Reading an antibody Fv interface with a bacterial CRM domain

This site poses a problem of mixed chemistry. Glutamates, lysine and arginine sit among small hydrophobic side chains on a surface of helices, strands and loops, and any charged group that a binder covers has to give up some of its water. The target is a bacterial CRM domain-containing protein, and the binder is an antibody Fv. All structures and binding outcomes here are computed predictions, not assay results.

Target sequence: MPLTGKQRRHLRALGHHLEPVVIVGQAGVTEGVIAAIEQALQDHELIKVKINEGPETRQEAAARIAEGAQAELAQLLGRTALVFKKRKKDSKFEKF

Starting Fv: VH: QVQLVQSGAEVKKPGASVKVSCKASGYTFTSYTINWVRQATGQGLEWMGWIGIQFDVTGYAQKFQGRVTMTRNTSISTAYMELSSLRSEDTAVYYCARPLGIKQKRSFDYWGQGTTVTVSS VL: QSVLTQPPSVSAAPGQKVTISCSGSSSNIGRYYVSWYQQLPGTAPKLLIYDDDDRPSGIPDRFSGSKSGTSATLGITGLQTGDEADYYCGTNDKSLNNAGVFGGGTKLTVL

In silico complex, binder last:
């Protein structure tokens, strides 16, 4: 099921208090960055990614993160992306 | 109801270009990607690329890099695929497709009806 | 010349079970979720299975998916004449810059 507008707003509220757990550096959205994001999403389901200045605009980086990690971009605020992917099993977001 | 309605059949000569449209309805157009997939007669499915609607960001299969352009117009909820320098091998049915969910980027639950493009000399 | 290999055809009688294989590599099936599609003659593909083994709403449970290593399998039980179609597996491929890839397709004949 796609996320509703209410669910997106809920994730943004939760995300407000998160610290970035992955940083996109000068090389941009690399395979290594995507692998780190995939692992972080498996561990936490909702993560914050810091997008430092690099070869991509913040919008390009955010779109490539969502595509590469097969995840949802719940928010792009400045150079911070809130990224969501529910675990297939034992999800903290089964009902929200 | 989610719907993807494509433009009509096209007949082209080698060297020409074709632009196929895909009008979306029944969902928030900017929240999903549109992918393009083609199928030559009697052949399998071939993925061509994707467009991220919100930020106008694209990714193309290497085979089509330099010949394909994917665009969109959010005010009319329409995606486009343009293929240039057409050859007879480009004769196919062209589909637009939307992923099932935002995280299932390559699992396409909604498909356009297909647009037949015939390239003949 | 697909990176995903499917048998060209399979056949079985009504009521029987068939499986359709999709063989790939560590850069695709071994890394990413697999989807399966049914294509009836003259129609667009229809999603049968996503995330290796999940069914969209409206797909009966006689369709099942599984994956082991770099191979995926579509299972169809209780075959009906209406199941006669082409079937495709699909996923991503890391070595192709995360491009979408499809198997070459399998024609199912119900005899």
């Amino acid at each position: 099921m796609p996320l509703t507008g209410k669910q997106r707003r809920h994730l943004r509220a939760l995300g407000h208090h998160l610290e970035p757990v992955v940083i996109v550096g000068q090389a941009g959205v690399t395979e290594g960055v995507i692998a780190a994001i995939e692992q972080a999403l498996q561990d936490h389901e909702l993560i914050k990614v810091k997008i430092n200045e690099g070869p991509e605009t913040r919008q390009e980086a955010a779109a490539r993160i969502a595509e590469g990690a097969q995840a949802e971009l719940a928010q792009l605020l400045g150079r911070t992306a809130l990224v969501f992917k529910k675990r297939k099993k034992d999800s903290k977001f089964e009902k929200f | 109801q989610v719907q993807l309605v494509q433009s009509g059949a096209e007949v082209k000569k080698p060297g020409a270009s074709v632009k196929v449209s895909c009008k979306a309805s029944g969902y928030t157009f900017t929240s999903y990607t549109i992918n393009w997939v083609r199928q030559a007669t009697g052949q399998g499915l071939e993925w061509m690329g994707w467009i991220g609607i919100q930020f106008d960001v694209t990714g193309y299969a290497q085979k089509f890099q330099g010949r394909v352009t994917m665009t969109r117009n959010t005010s009319i909820s329409t995606a486009y695929m343009e293929l240039s320098s057409l050859r007879s091998e480009d004769t196919a049915v062209y589909y637009c497709a939307r992923p099932l969910g935002i995280k299932q980027k390559r699992s396409f639950d909604y498909w356009g009806q297909g647009t037949t493009v015939t390239v003949s000399s | 010349q697909s990176v995903l290999t499917q048998p060209p055809s399979v056949s079985a009688a009504p009521g029987q079970k068939v499986t359709i294989s999709c063989s790939g590599s560590s850069s695709n099936i071994g890394r990413y979720y697999v989807s399966w599609y049914q294509q009836l003659p003259g129609t667009a593909p229809k999603l049968l299975i996503y995330d290796d083994d999940d069914r969209p709403s409206g797909i009966p449970d006689r369709f099942s998916g599984s994956k082991s290593g770099t191979s995926a399998t579509l299972g169809i039980t209780g075959l009906q004449t209406g199941d006669e179609a082409d079937y495709y597996c699909g996923t991503n491929d890391k070595s192709l810059n995360n491009a979408g890839v499809f198997g070459g397709g399998t024609k199912l004949t119900v005899l």

Numbering is sequential along each chain, not an antibody scheme. Binder residues carry VH or VL, and residues without a chain label belong to the target.

In the starting model, CDR-H2 lies against the helix running through Gln59 and Glu67. CDR-H3 reaches that helix and the stretch just after it, while CDR-L2 meets Lys88. Each design below adds one mutation to the running best, which is initially this Fv.

When VL aspartate 51 to serine is modeled, the complex is destabilized. The aspartate, in CDR-L2, hydrogen bonds through its backbone to Lys88. Losing a negative charge beside that lysine is a plausible cost, but the serine design cannot be placed reliably on the target, so its contacts are unknown. The aspartate stays.

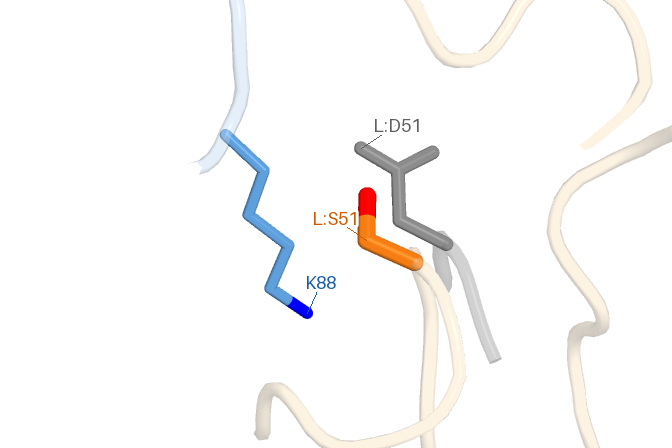
VL aspartate 51 to serine beside Lys88, with the old side chain gray, the new one orange and the target blue. Only one of the repeated predictions is pictured each time, with dashes for its possible hydrogen bonds; the text goes by what most predictions agree on, which may be fewer bonds.

If we introduce VH lysine 103 to alanine, we see much tighter predicted binding, and this becomes the running best. The CDR-H3 lysine only grazes Gln70, Lys85 and Lys86. Alanine settles against Ala71, and nearby VH Lys105 gains a backbone hydrogen bond to Gln70. Removing a long cation from beside target lysines probably relieves repulsion and lets the loop seat better.

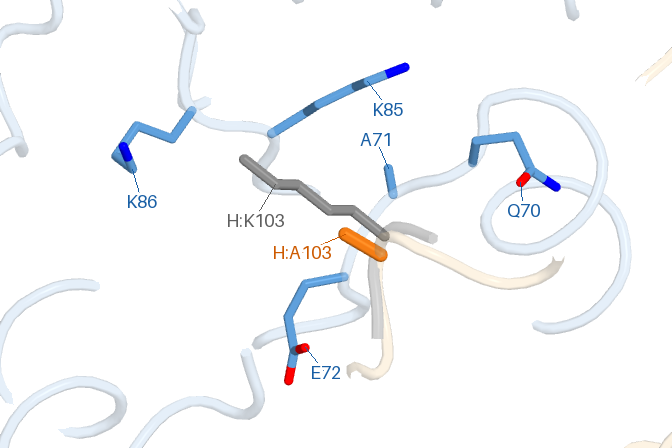
VH lysine 103 to alanine, with target Gln70, Ala71, Lys85 and Lys86.

VH threonine 58 to glutamate, placed in the running best, shifts predicted binding unfavorably and is dropped. Either residue makes the same backbone hydrogen bond from CDR-H2 to Arg64, and the new carboxylate finds no partner. VL Lys94 gains contact with Glu31, but VH Phe55 comes off Leu76. An unpaired acid may be unwelcome near this glutamate-rich helix.

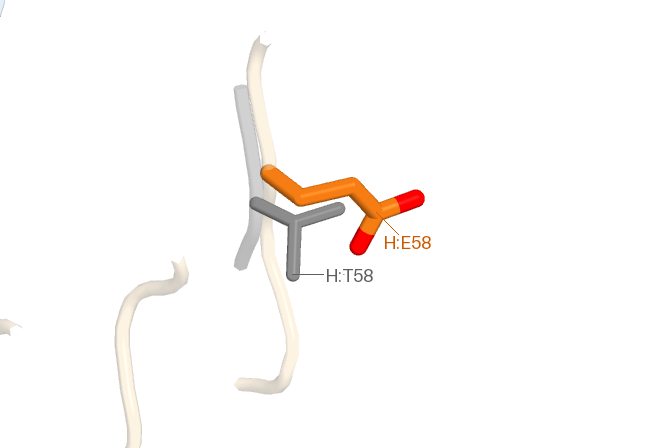
VH threonine 58 to glutamate, with no target residue near enough to draw.

Modeling VH valine 57 to tryptophan strongly destabilizes the complex, so valine stays. This CDR-H2 residue nestles against Glu60, Ala63 and Arg64 on one face of the helix. The tryptophan design has no dependable bound arrangement. The likely trouble is size, since a spot that suits a compact branched side chain need not accommodate an indole.

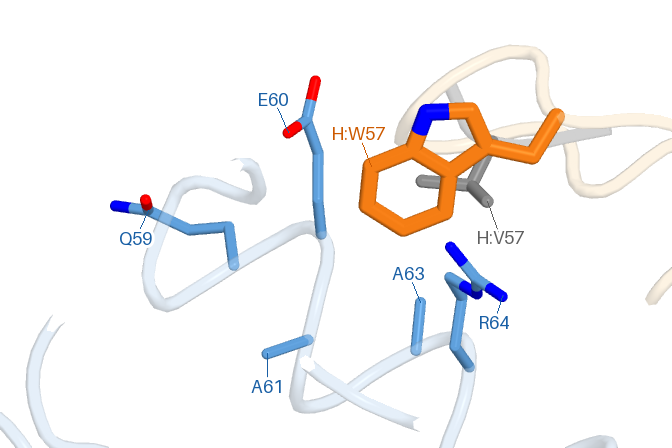
VH valine 57 to tryptophan, with target Gln59, Glu60, Ala63 and Arg64.

If we change VL aspartate 51 to glycine, predicted binding is much looser, and the mutation is rejected. The backbone bond to Lys88 survives. Over in CDR-H3, VH Ile102 picks up Met1 and Leu3, while VH Ala103 trades Ala71 for Lys85. Like serine, glycine removes the charge, and its extra flexibility may add to the cost.

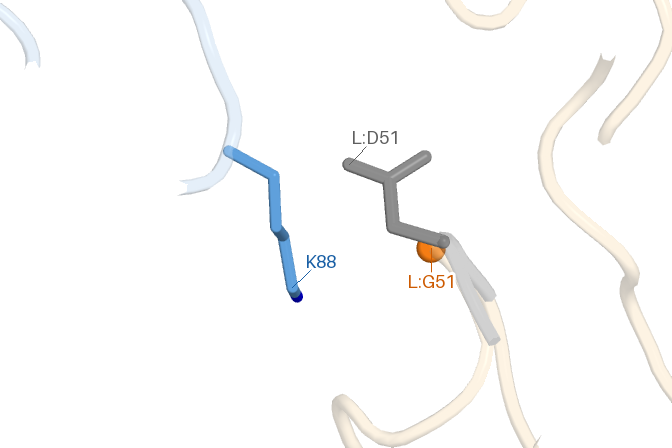
VL aspartate 51 to glycine, beside target Lys88.

Placing VH valine 57 to tyrosine in the running best shifts computed binding sharply for the worse. Valine's fit against Glu60, Ala63 and Arg64 gives way to a model too uncertain to read. As with tryptophan, a bulky ring probably crowds the helix, and valine is retained.

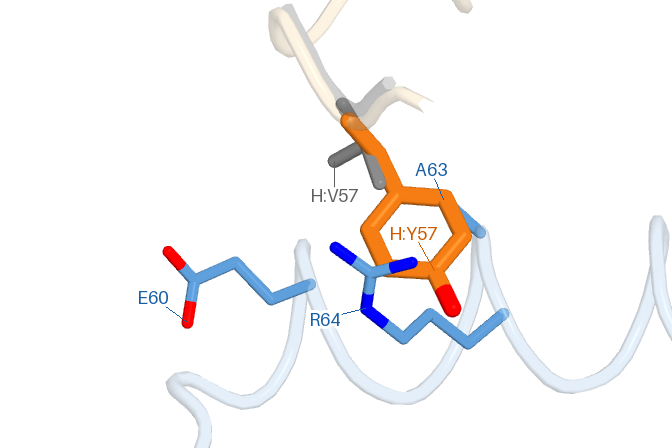
VH valine 57 to tyrosine, laid onto the earlier design's pose, with target Glu60, Ala63 and Arg64.

When VL aspartate 51 to tryptophan is modeled, the complex is less stable, and aspartate again stays. Tryptophan keeps the backbone bond and also rests against Lys88, while VH Ile102 gains Met1 and VH Ala103 loses Ala71. Small and large neutral replacements have all fared worse, which suggests that the negative charge is what matters near this lysine.

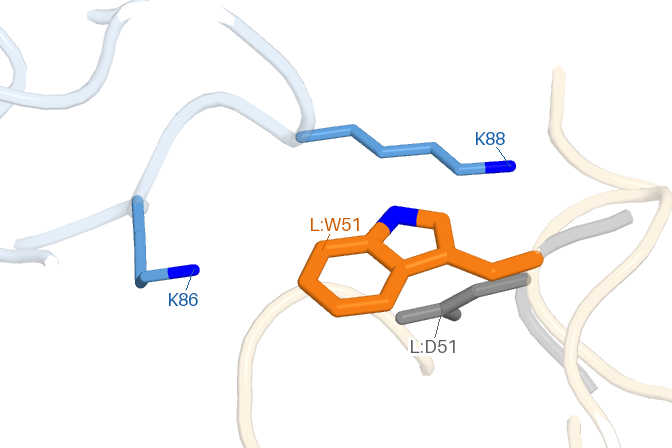
VL aspartate 51 to tryptophan, with target Lys86 and Lys88.

If we introduce VL lysine 94 to arginine, predicted binding tightens, and the mutation joins VH Ala103 in the running best. The CDR-L3 lysine hardly reaches Glu31 and Glu38, whereas arginine lies against Glu31 and forms a salt bridge with it. The charge is unchanged, so the gain probably comes from the longer reach and broad hydrogen-bonding edge of the guanidinium group.

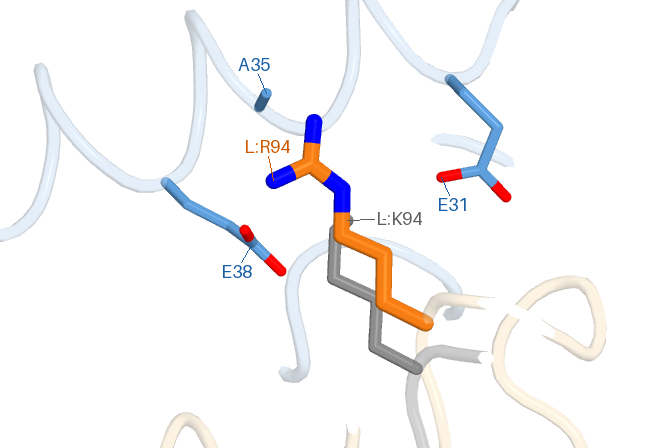
VL lysine 94 to arginine, with target Glu31, Ala35 and Glu38.

VH threonine 58 to glutamate, placed in this updated running best, shifts predicted binding unfavorably and is left out. The backbone bond to Arg64 persists, but this time VH Lys105 loses its backbone bond to Gln70. Because the lost contact differs between backgrounds, the common cause may be the added charge or the loss of threonine's branched shape.

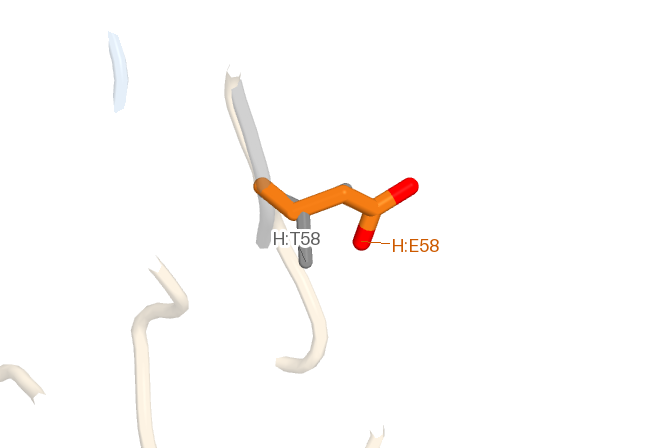
VH threonine 58 to glutamate, with no target residue within drawing distance.

When VH alanine 103 to valine is modeled, the stability of the complex is essentially unaffected. Valine touches Glu72 as well as Ala71, and VL Arg94 gains Ala35. However, VH Lys105 gives up its contact with Ala66 and its backbone bond to Gln70. The gains and losses seem to cancel, and alanine is kept.

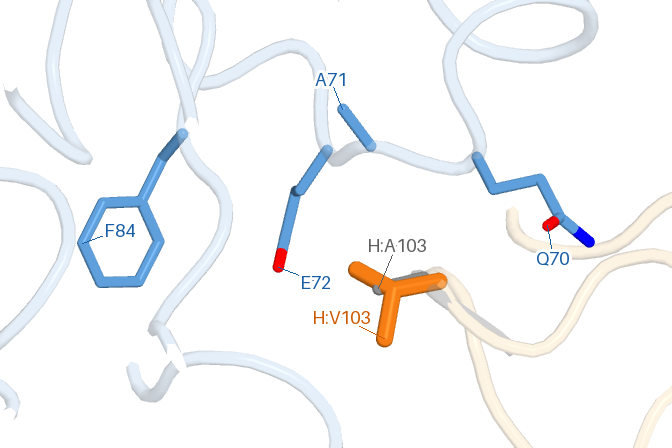
VH alanine 103 to valine, with target Gln70, Ala71, Glu72 and Phe84.

If we introduce VH phenylalanine 55 to histidine, we see looser predicted binding. The CDR-H2 phenyl ring spans Gln59 and Leu76, but histidine holds only Gln59. VH Lys105 also loses a hydrogen bond to the Ala71 backbone, although VL Arg94 gains Ala35. A smaller, more polar ring is probably a poorer partner for leucine, and phenylalanine stays.

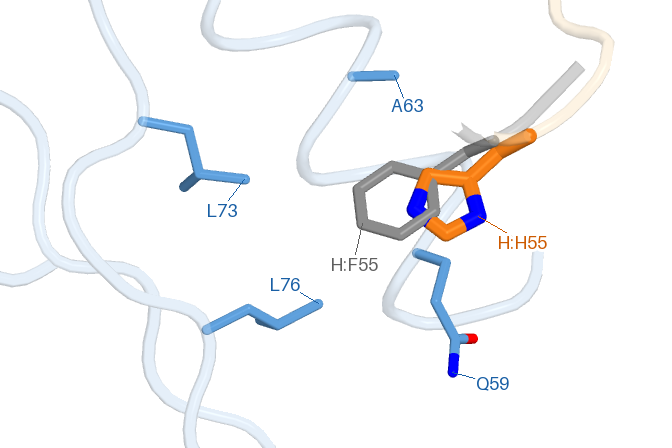
VH phenylalanine 55 to histidine, with target Gln59, Ala63, Leu73 and Leu76.

VH isoleucine 102 to proline shifts predicted binding favorably and is carried forward in the running best. Both residues sit against Pro2 and Glu72, and VH Lys105 actually loses its backbone bond to Gln70, so the contacts do not explain the gain. One possibility is that proline restricts CDR-H3 and lowers the cost of ordering the loop.

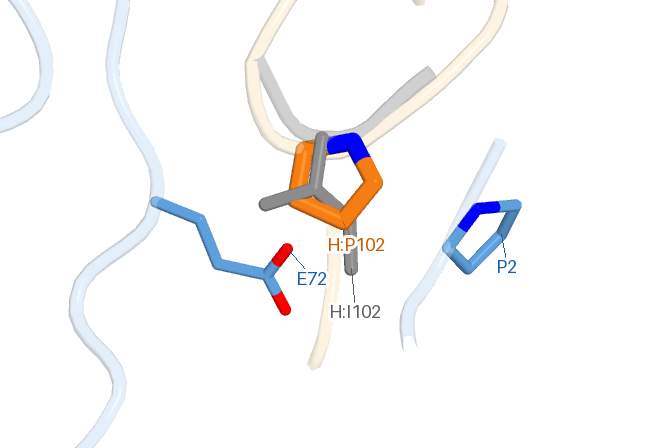
VH isoleucine 102 to proline, with target Pro2 and Glu72.

Modeling VL aspartate 54 to proline leaves the complex about as stable as before, and the mutation is not adopted. The CDR-L2 aspartate forms a salt bridge with Lys88, which proline merely brushes. That bridge may be dispensable because VL Asp51 and VL Asp53 still supply negative charge nearby.

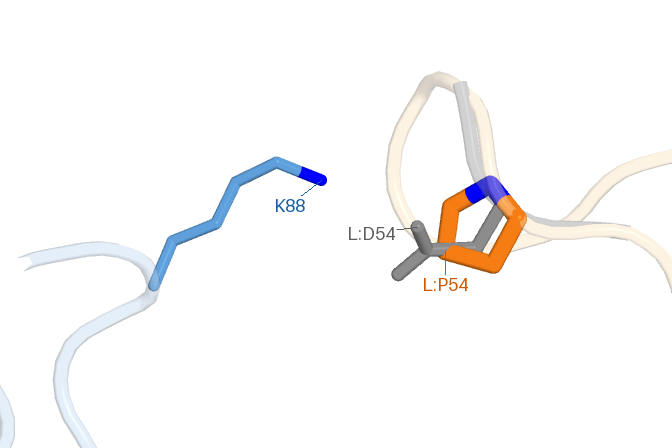
VL aspartate 54 to proline, beside target Lys88.

If we introduce VH lysine 105 to serine, predicted binding holds steady. Lysine stretches along Ala66, Glu67 and Gln70, whereas serine hydrogen bonds to Gln70 through both backbone and hydroxyl. Meanwhile VH Phe55 loses Leu76 and VH Ala103 loses Ala71. This looks like an even exchange of packing for polar bonds, and lysine remains.

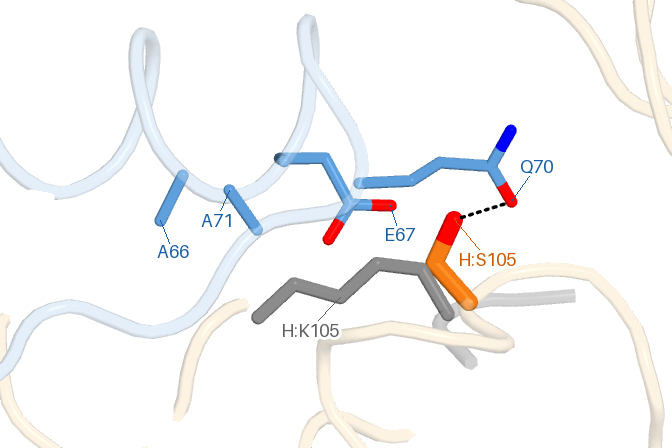
VH lysine 105 to serine, with target Ala66, Glu67, Gln70 and Ala71.

VL tyrosine 32 to asparagine, placed in the running best, leaves predicted binding roughly where it was and is not kept. The CDR-L1 tyrosine hydrogen bonds to Glu38, while the shorter asparagine makes no lasting contact. The bond apparently adds little, perhaps because water or nearby arginines can satisfy the glutamate.

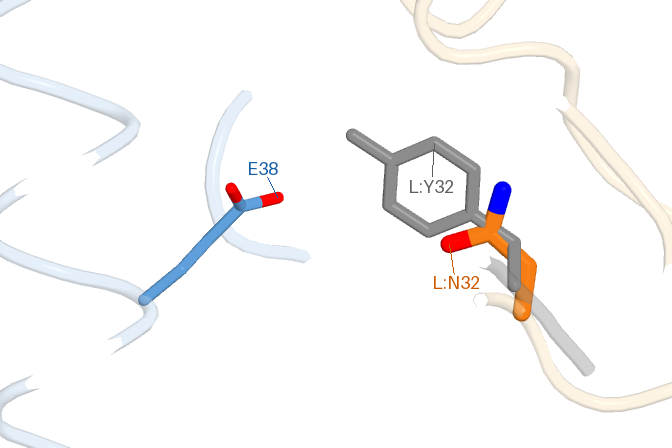
VL tyrosine 32 to asparagine, beside target Glu38.

When VH valine 57 to aspartate is modeled, the complex is greatly destabilized, so valine stays. Its packing against Glu60, Ala63 and Arg64 dwindles to a glancing touch on Ala63. VH Phe55 also loses Leu76, and VH Thr58 loses its bond to Arg64. Bulk is an unlikely cause here. More probably, a carboxylate resists burial near Glu60 and unsettles the neighboring stretch of CDR-H2.

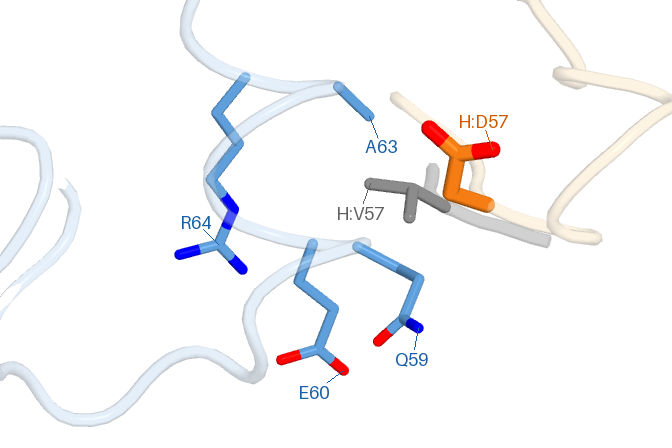
VH valine 57 to aspartate, with target Gln59, Glu60, Ala63 and Arg64.

If we introduce VH tryptophan 50 to lysine, predicted binding is far looser, and the mutation is discarded. The CDR-H2 indole lies against Glu67, and the lysine design yields no trustworthy placement. Although lysine offers an opposite charge, Glu67 already pairs with VH Arg106. The broad ring probably provides a surface, and support for the loops, that a flexible cation cannot.

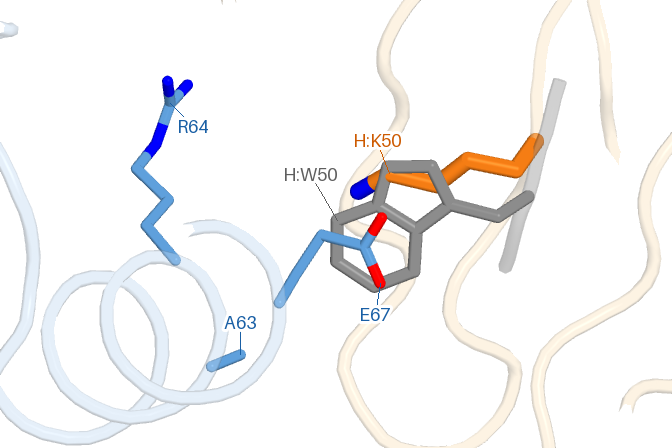
VH tryptophan 50 to lysine, with target Ala63, Arg64 and Glu67.

VL tyrosine 33 to phenylalanine leaves computed binding about where it was. Either CDR-L1 ring rests against Lys88, which suggests that the hydroxyl contributes little to this contact. The running best keeps its tyrosine.

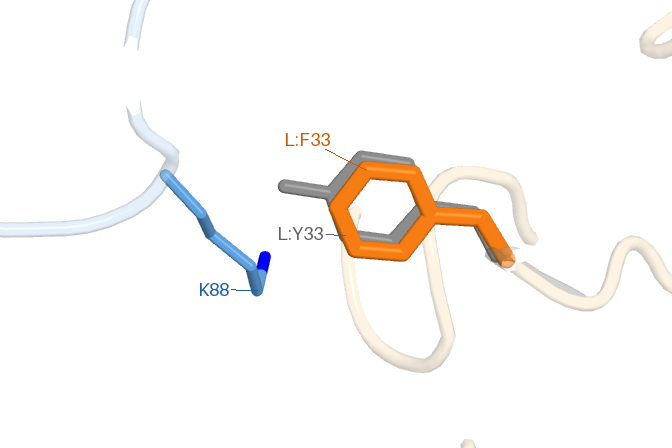
VL tyrosine 33 to phenylalanine, beside target Lys88.

The best design overall combines VH lysine 103 to alanine, VL lysine 94 to arginine and VH isoleucine 102 to proline. It is predicted to bind far better than the starting Fv, and its interface is modeled with confidence. In that model VL Arg94 pairs with Glu38 rather than Glu31, so it may serve the acidic patch without having one fixed partner.

Final Fv: VH: QVQLVQSGAEVKKPGASVKVSCKASGYTFTSYTINWVRQATGQGLEWMGWIGIQFDVTGYAQKFQGRVTMTRNTSISTAYMELSSLRSEDTAVYYCARPLGPAQKRSFDYWGQGTTVTVSS VL: QSVLTQPPSVSAAPGQKVTISCSGSSSNIGRYYVSWYQQLPGTAPKLLIYDDDDRPSGIPDRFSGSKSGTSATLGITGLQTGDEADYYCGTNDRSLNNAGVFGGGTKLTVL

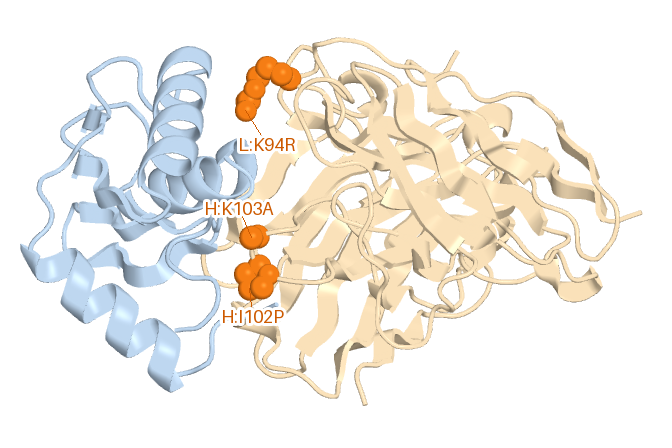
The whole final complex, with the target pale blue, the binder pale orange and the side chains that differ from the start as orange spheres.

Against the target's Gln59 to Glu67 helix, the predictions favor well-fitted hydrophobic side chains: tryptophan at VH 50, phenylalanine reaching Leu76 from VH 55, and compact valine at VH 57, with threonine retained at VH 58. In CDR-H3 they favor proline at VH 102 and a small nonpolar residue, alanine or valine, at VH 103. VH Arg106 pairs with Glu67, though no design tests its importance.

On VL, the predictions favor complementary charge, with aspartate at VL 51 near Lys88 and arginine at VL 94 facing Glu31 and Glu38. VL 32, VL 33, VL 54 and VH 105 each tolerate the one substitution tried. The changes to avoid are large rings or an acid at VH 57, glutamate at VH 58, histidine at VH 55, lysine at VH 50 or VH 103, and loss of the aspartate at VL 51.